# Mutating a nanobody against a DivIVA domain-containing protein

The target, a DivIVA domain-containing protein from Actinomycetes: MSQYFQVGKVDLWNPSNRVAELFVRTSEAVAPLVGVPTGIGPMRADDYEIDLDVFVGFVDALVSQYRRSSHPILRSLLEGFLATALVLVDRADRDLPALRADAPLDPRDVSVGADGISPLGDAERLKQLAVAQARAMPR

The starting nanobody: QVQLQESGGGLVEAGGSLRLSCLGSGLTLSDLRMGWFRQAPGKEREFVASIRSVGNPTNYADSVKGRFTISRDNAKNTVYLQMSSLKPEDTAVYYCAGGNLLISPVWGQGTQVTVSS

Modelled complex:
Amino acid sequence: MSQYFQVGKVDLWNPSNRVAELFVRTSEAVAPLVGVPTGIGPMRADDYEIDLDVFVGFVDALVSQYRRSSHPILRSLLEGFLATALVLVDRADRDLPALRADAPLDPRDVSVGADGISPLGDAERLKQLAVAQARAMPR
Amino acid sequence: QVQLQESGGGLVEAGGSLRLSCLGSGLTLSDLRMGWFRQAPGKEREFVASIRSVGNPTNYADSVKGRFTISRDNAKNTVYLQMSSLKPEDTAVYYCAGGNLLISPVWGQGTQVTVSS
């Protein structure tokens, strides 16, 4: 069985029931870090309706927390959820100010860590992970 | 190999019309915010028009509103700029660009539009 995450008539993601429930419960678990509602509505007829403005605000606040935190464990625990959430925001064709802060449009300004991947806490790292995760996120 | 390639530029008399095309290779333009930009000699590159990926909302620079129309044909992986009522001040190299939240922008090589009086 599968469920949909939707904004109006636009389907953003069609995970299995188990993955959908994990994503929703993870969003609820991390929401207190930023003190705002998630924007993910209750399941109705096997679908989750996303209040897009609220969800974008929630994800943007978490991206800001991820980038500004000095806690590597906090960053590590948030990272998978954020990468998945970024795919949803991207598919809804929205922007995240916290993701673009201090980032020029020139790809040559991208920094990389010792292993050739952007370091934990960087906006580019989240984008790289989101691009990779999108391949496993059917619509 | 990811590329955007513009075509359709040329010389046209003032008051005339021209349609520019932007063809994507190695990327799906329907997933991207697409835009047209232009750069006249000695000036900075300026925004002309954009089209979003969801619902296809459009936006235009004030200088071209009512004269230019951006559109896309997803089946052809192509974005267009229909230019009408052209003026000499529209003379520039026109660039197609595309991107979204997750990827760095991709730019085309540009196509020259020259409007004679």
């Amino acid at each position: 069985m599968s469920q949909y995450f939707q904004v109006g008539k636009v389907d953003l993601w069609n995970p299995s029931n188990r993955v959908a429930e994990l994503f929703v419960r993870t969003s609820e678990a991390v929401a207190p870090l930023v003190g705002v509602p998630t924007g993910i509505g209750p399941m109705r007829a096997d679908d989750y309706e996303i209040d897009l403005d609220v969800f974008v605000g929630f994800v943007d606040a978490l991206v800001s927390q991820y980038r500004r935190s000095s806690h590597p464990i906090l960053r590590s625990l948030l990272e998978g959820f954020l990468a998945t959430a970024l795919v949803l925001v991207d598919r809804a064709d929205r922007d995240l100010p916290a993701l673009r802060a201090d980032a020029p449009l020139d790809p040559r300004d991208v920094s990389v860590g010792a292993d050739g991947i952007s370091p934990l806490g960087d906006a580019e790292r989240l984008k790289q992970l989101a691009v990779a995760q999108a391949r496993a996120m059917p619509r | 190999q990811v590329q955007l390639q513009e075509s359709g530029g040329g010389l046209v008399e003032a008051g005339g019309s021209l349609r520019l095309s932007c063809l994507g290779s190695g990327l799906t333009l329907s997933d991207l915010r697409m835009g047209w930009f232009r750069q006249a000699p000695g000036k900075e590159r300026e925004f002309v028009a954009s089209i979003r990926s969801v619902g296809n909302p459009t936006n235009y620079a004030d200088s071209v509103k009512g004269r230019f129309t951006i559109s896309r044909d997803n089946a052809k992986n192509t974005v267009y700029l229909q230019m009408s009522s052209l003026k000499p001040e529209d003379t520039a190299v026109y660039y197609c660009a595309g991107g979204n939240l997750l990827i760095s922008p991709v730019w085309g090589q540009g196509t020259q539009v020259t409007v004679s009086s």

The site is a target loop, Asp93 to Leu96, and nearby helical residues including Leu86, Val89, Asp90, Leu99, Ala130 and Val131. The nanobody meets it with Arg33 in CDR1, residues 52–54 in CDR2 and residues 100–102 in CDR3, numbered sequentially along the chain.

All structures and binding effects here, however plausible, are computed rather than measured. Every mutation is in the nanobody, and each mutant is compared with its parent, the best design so far.

## Gly99→His

Gly99 in CDR3 makes no lasting contact with the target. Does the histidine mutant retain, exceed or fall short of the parent's predicted binding?

It exceeds it and becomes the parent. His99 makes no lasting contact either, so the contacts leave the gain unexplained.

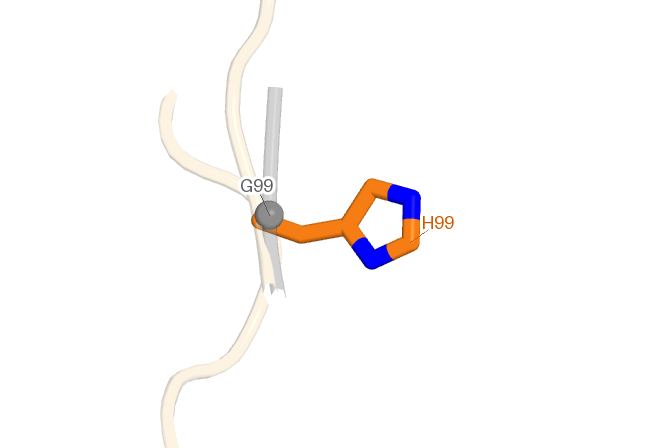
Gly99→His, with the old side chain gray, the new one orange and target residues blue, though none is near enough to appear here. Each close-up shows one of several predicted models, with close polar atoms joined by dashes; the discussion ignores those that don't recur across predictions.

## Asn100→Ile

Asn100 in CDR3 lies against the target's Asp90 and hydrogen-bonds to it. Imagine isoleucine here: how would the predicted affinity compare?

It is far lower, and the mutant has no reliably modelled binding position. Isoleucine's side chain cannot donate a hydrogen bond and probably makes a poor neighbor for a carboxylate.

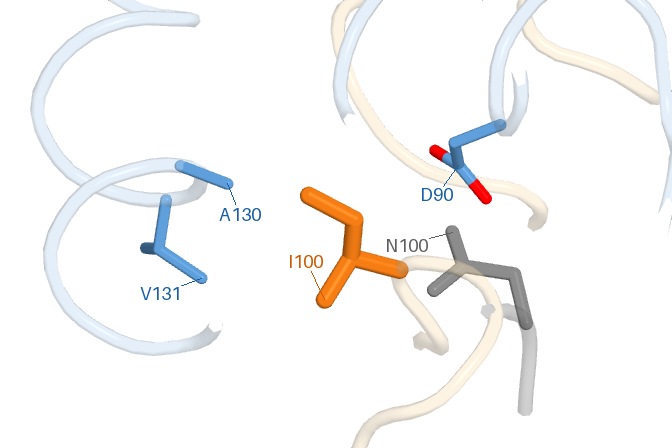
Asn100→Ile, with the target's Asp90, Ala130 and Val131.

## Arg52→Lys

Arg52 in CDR2 rests against the target's Asp93, forming a salt bridge and a hydrogen bond to its backbone. A colleague thinks lysine will weaken predicted binding. Is that so?

Yes, predicted binding is weaker. Lys52 still touches Asp93 but loses both polar interactions. Positive charge alone seems insufficient without arginine's reach and broad guanidinium group.

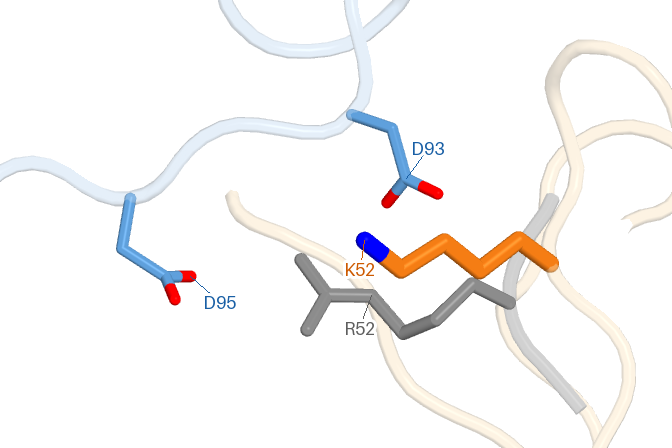
Arg52→Lys, with the target's Asp93 and Asp95.

## Ser53→Lys + Ile103→Leu

Ser53 in CDR2 hydrogen-bonds to the target's Asp93 through both backbone and side chain, while Ile103 in CDR3 has no steady contact. Any predicted benefit from this pair?

Yes, and the mutant becomes the parent. Lys53 keeps the backbone bond and packs against Asp93. It also reaches the target's Asp90, adding packing, a salt bridge and a hydrogen bond to that residue's backbone. Leu103 only grazes the target's Val131. The added charge plausibly suits this acidic patch, but this mutant cannot separate the two mutations.

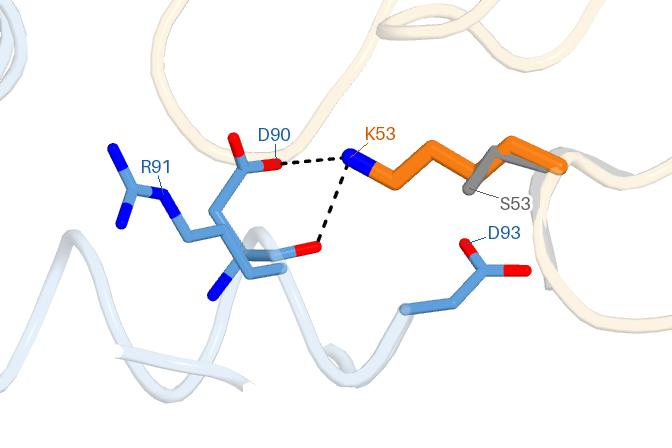
Ser53→Lys, with the target's Asp90, Arg91 and Asp93.

## Arg52→Glu

Arg52 still forms its salt bridge with the target's Asp93. Does the glutamate mutant match, surpass or trail the parent's computed binding?

It trails by a wide margin. Glu52 puts a negative charge beside Asp93, so attraction probably turns into repulsion, consistent with a larger loss than lysine causes.

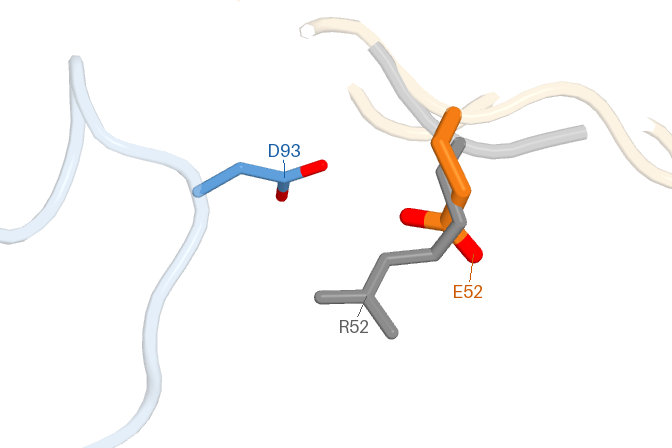
Arg52→Glu, with the target's Asp93.

## Val54→Ile

Val54 in CDR2 leans on the target's Asp93. Picture the parent with isoleucine instead: what happens to the modelled affinity?

It is roughly unchanged, and the parent stays. Ile54 touches the target's Ala92 as well as Asp93, so the extra carbon seems to fit without adding much.

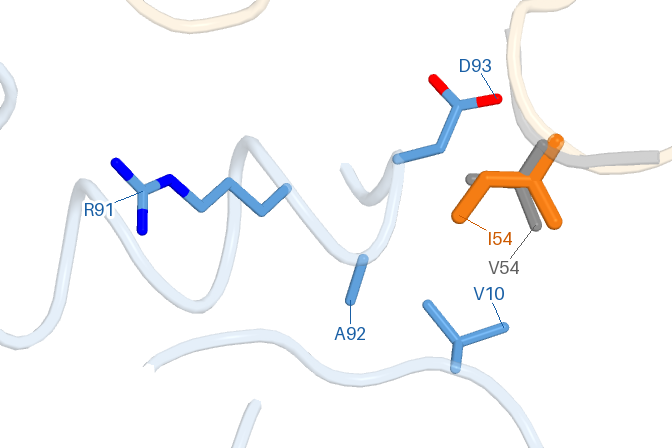
Val54→Ile, with the target's Val10, Arg91, Ala92 and Asp93.

## Asp31→Thr

Asp31 in CDR1 has no steady partner on the target. Is it true, as a colleague suspects, that the threonine mutant is predicted to bind more poorly?

No, predicted binding is comparable, and Asp31 stays. Thr31 finds no partner either, which probably explains why removing this charge matters little.

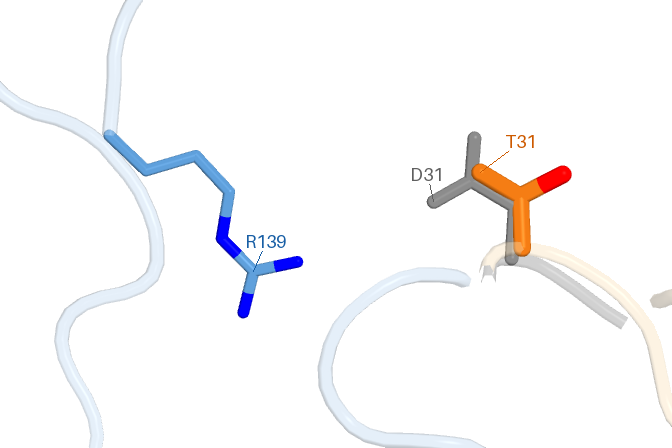
Asp31→Thr, with the target's Arg139.

## Asp31→Thr + Leu101→Ser

Asp31 lacks steady contacts, whereas Leu101 in CDR3 nestles among the target's Val89, Asp90, Asp95, Leu96 and Leu99, its backbone hydrogen-bonding to Asp90. Does the pair bring any computed benefit?

None: it is a predicted liability. Thr31 just brushes Asp90. Ser101 keeps the backbone bond and adds a side-chain bond to Asp90, but leucine's packing disappears, as does the nanobody's Lys53 backbone bond to the target's Asp93. Since Asp31→Thr alone is neutral, the emptied hydrophobic pocket is the likelier cause.

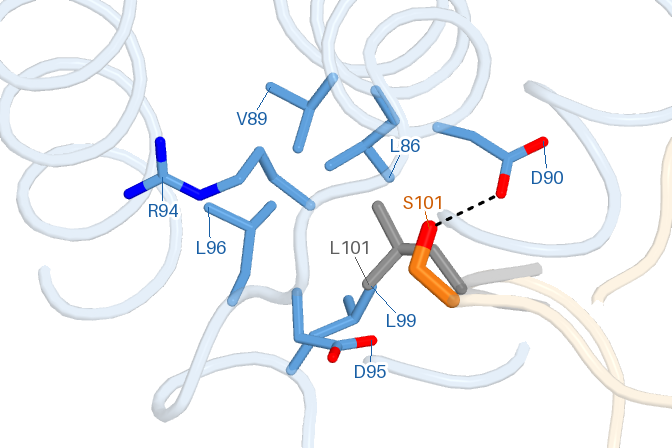
Leu101→Ser, with the target's Leu86, Val89, Asp90, Arg94, Asp95, Leu96 and Leu99.

## Ser104→Pro

Ser104 in CDR3 does not steadily touch the target. With proline, does predicted binding hold, rise or fall?

It holds, and the parent stays. Pro104 makes no steady contact either, and the loop apparently tolerates its rigid ring.

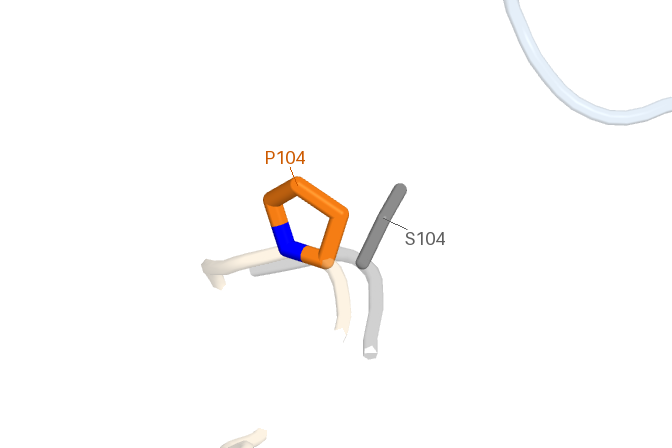
Ser104→Pro, with no target residue close enough to show.

## Leu103→Ile + Ser104→Pro

Leu103 skims the target's Val131, and Ser104 has no steady contact. Suppose both change: how would the expected affinity compare?

It is about the same, so neither mutation is kept. Ile103 also skims Val131, Pro104 stays clear, and the nanobody's Asn100 gains a hydrogen bond to the target's Asp90. With proline neutral alone, restoring isoleucine seems to cost little, which points to Lys53 as the source of the earlier paired gain.

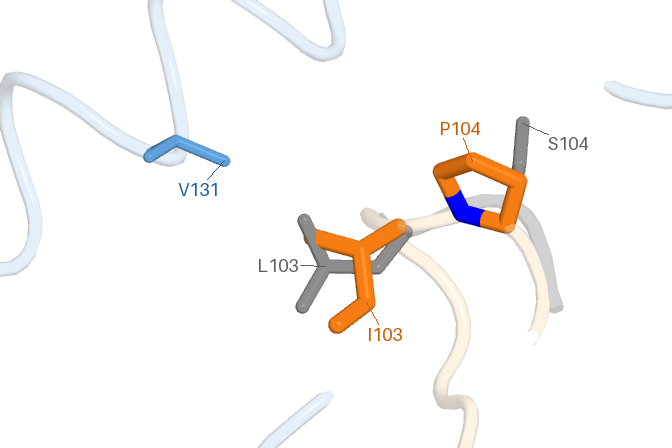
Leu103→Ile + Ser104→Pro, with the target's Val131.

## Leu101→Asp

Leu101 occupies the pocket lined by the target's Val89, Leu96 and Leu99, between Asp90 and Asp95. A colleague expects aspartate to lower the computed affinity. Do you agree?

The prediction agrees, and the drop is large. Asp101 forms a salt bridge with the target's Arg100 and a hydrogen bond to the backbone of Leu96, but presses against the like-charged Asp95. Elsewhere, the nanobody's Asp31, Val54 and Asn100 gain polar contacts with the target's Arg139, Asp93 and Asp90 respectively, while its Leu102 loses the target's Val131. Repulsion and lost hydrophobic packing probably outweigh the new bonds.

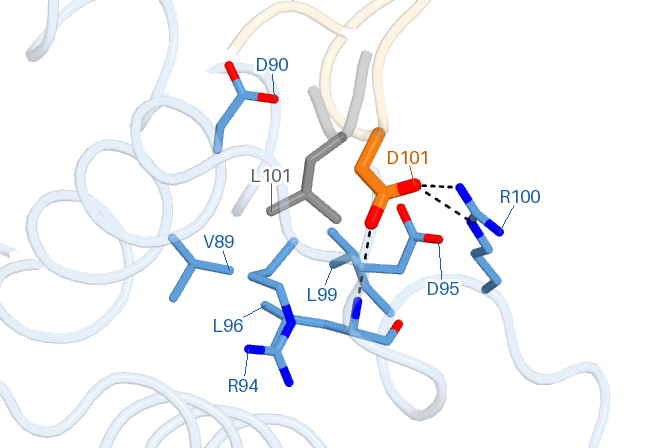
Leu101→Asp, with the target's Val89, Asp90, Arg94, Asp95, Leu96, Leu99 and Arg100.

## Pro105→Arg

Pro105 in CDR3 makes no lasting target contact. Is any binding benefit predicted from arginine?

Yes, a benefit is predicted, and this mutant becomes the parent. Arg105 has no lasting contact either. A change in loop shape or long-range attraction to the acidic site might help, but the contacts offer no explanation.

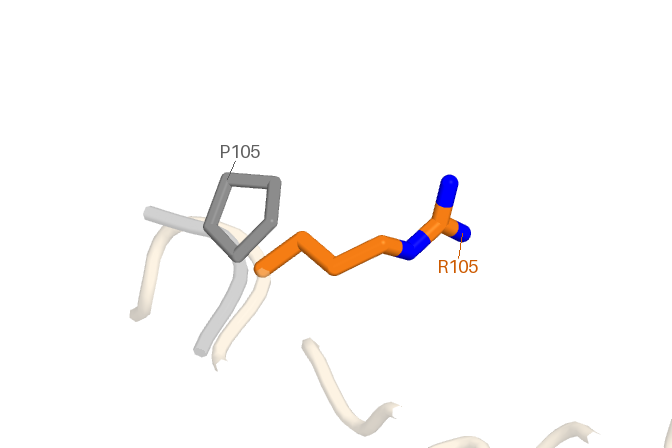
Pro105→Arg, with no target residue within drawing range.

## Leu101→Ser

In the new parent, Leu101 still packs among the target's Val89, Asp90, Asp95, Leu96 and Leu99. Does serine alone retain, exceed or fall short of the parent's modelled binding?

It falls short. Ser101 again bonds to Asp90 through backbone and side chain without filling the pocket. The nanobody's Asn100 gains a hydrogen bond to Asp90, while its Arg33 loses one to the backbone of the target's Arg94. Serine is thus enough to cause a loss, probably through missing packing.

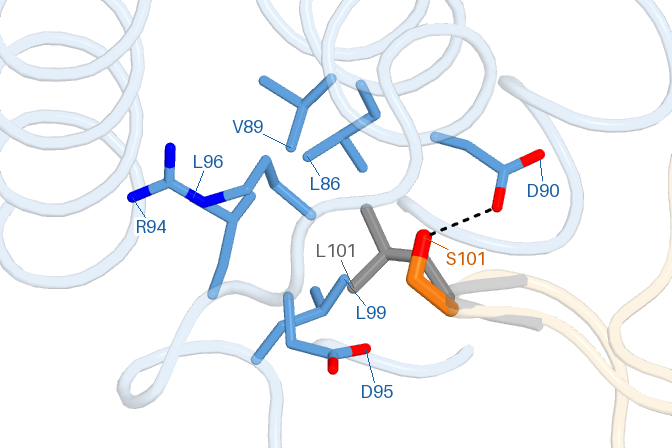
Leu101→Ser, with the target's Leu86, Val89, Asp90, Arg94, Asp95, Leu96 and Leu99.

## Arg33→Lys + Lys53→Arg

Arg33 in CDR1 forms salt bridges with the target's Asp93 and Asp95 and bonds to the backbone of Arg94. Lys53 spans the target's Asp90 and Asp93. Imagine swapping the two residue types: where would predicted affinity land?

It lands far below the parent's. Arg53 reproduces lysine's contacts, but Lys33 has no steady contact at all. That suggests position 33 needs a guanidinium to engage several partners at once, though neither mutation is tested alone.

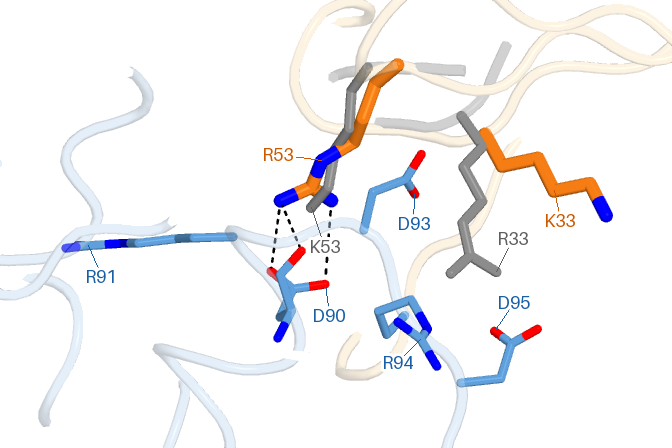
Arg33→Lys + Lys53→Arg, with the target's Asp90, Arg91, Asp93, Arg94 and Asp95.

## Leu101→Thr

Leu101 reaches the target's Val89, Leu96 and Leu99. Is a colleague correct that threonine gives poorer modelled binding?

Yes, modelled binding is poorer. Thr101 touches and hydrogen-bonds to the target's Asp90 and bonds to the backbone of Arg94, but misses the hydrophobic residues. The nanobody's Arg52 packing and Lys53 backbone bond with the target's Asp93 also go. Polar bonds again seem a poor trade for filling the pocket.

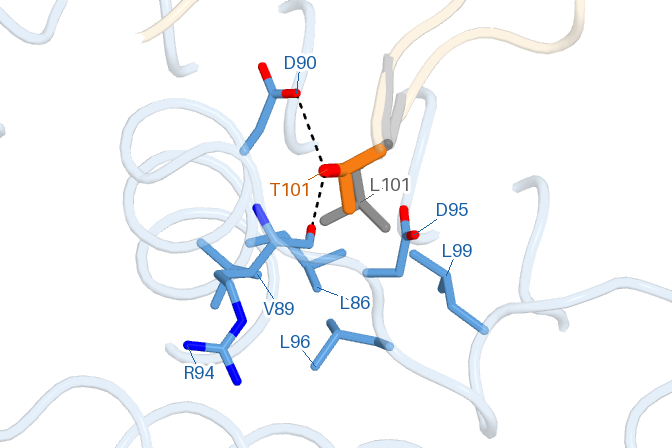
Leu101→Thr, with the target's Leu86, Val89, Asp90, Arg94, Asp95, Leu96 and Leu99.

## Asn100→Asp + Leu102→Tyr

Asn100 rests on the target's Asp90, and Leu102 in CDR3 lies against the target's Leu86, Asp90, Lys127, Ala130 and Val131. Any predicted gain from changing both?

None: the predicted loss is large. Asp100 places a negative charge next to Asp90. Tyr102 hydrogen-bonds to Asp90 and keeps most of leucine's neighbors, but loses Leu86. Charge repulsion and a poorer fit could each contribute, and their shares cannot be separated.

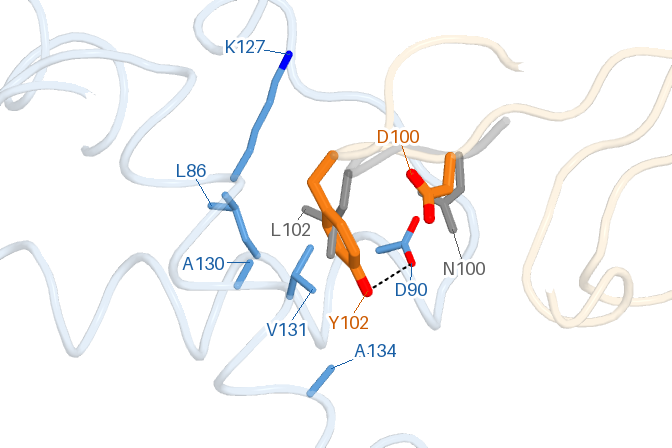
Asn100→Asp + Leu102→Tyr, with the target's Leu86, Asp90, Lys127, Ala130, Val131 and Ala134.

## Leu101→Val

Leu101 contacts the target's Val89, Asp90, Asp95, Leu96 and Leu99. Does valine preserve, improve or reduce computed binding?

It reduces it. Val101 touches only Asp90 and lacks the backbone bond, and the nanobody's Arg52 no longer packs against the target's Asp93. Being hydrophobic is apparently not enough without leucine's length.

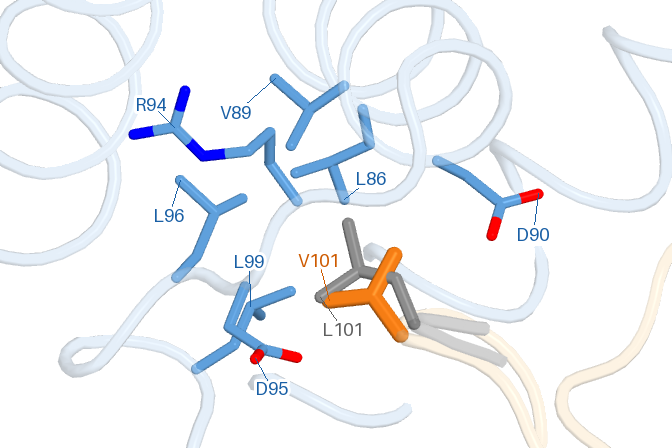
Leu101→Val, with the target's Leu86, Val89, Asp90, Arg94, Asp95, Leu96 and Leu99.

## The resulting design

The best design carries Ser53→Lys + Gly99→His + Ile103→Leu + Pro105→Arg. It is predicted to bind far better than the starting nanobody, with a confidently modelled interface.

Its sequence: QVQLQESGGGLVEAGGSLRLSCLGSGLTLSDLRMGWFRQAPGKEREFVASIRKVGNPTNYADSVKGRFTISRDNAKNTVYLQMSSLKPEDTAVYYCAGHNLLLSRVWGQGTQVTVSS

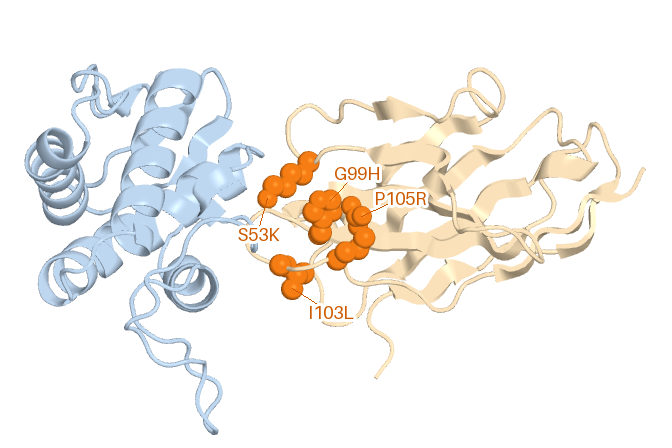
The whole final complex, with the target pale blue, the nanobody pale orange and side chains that differ from the start as orange spheres.

## What this target wants

The predictions favor positive side chains facing the target's Asp90, Asp93 and Asp95: arginine at nanobody position 52, probably arginine at 33, and lysine at 53. In CDR3 they favor neutral, polar Asn100 beside the target's Asp90, and Leu101 reaching into the target's Val89, Leu96 and Leu99 pocket. Leu102 covers the neighboring helical surface, although its importance is never tested alone.

His99 and Arg105 improve predicted binding without steady contacts, while positions 31, 54, 103 and 104 tolerate the substitutions tried. The predictions disfavor negative charge beside the target's aspartates, lysine in place of the contacting arginines, isoleucine at 100, and shorter side chains at 101, even those that add hydrogen bonds.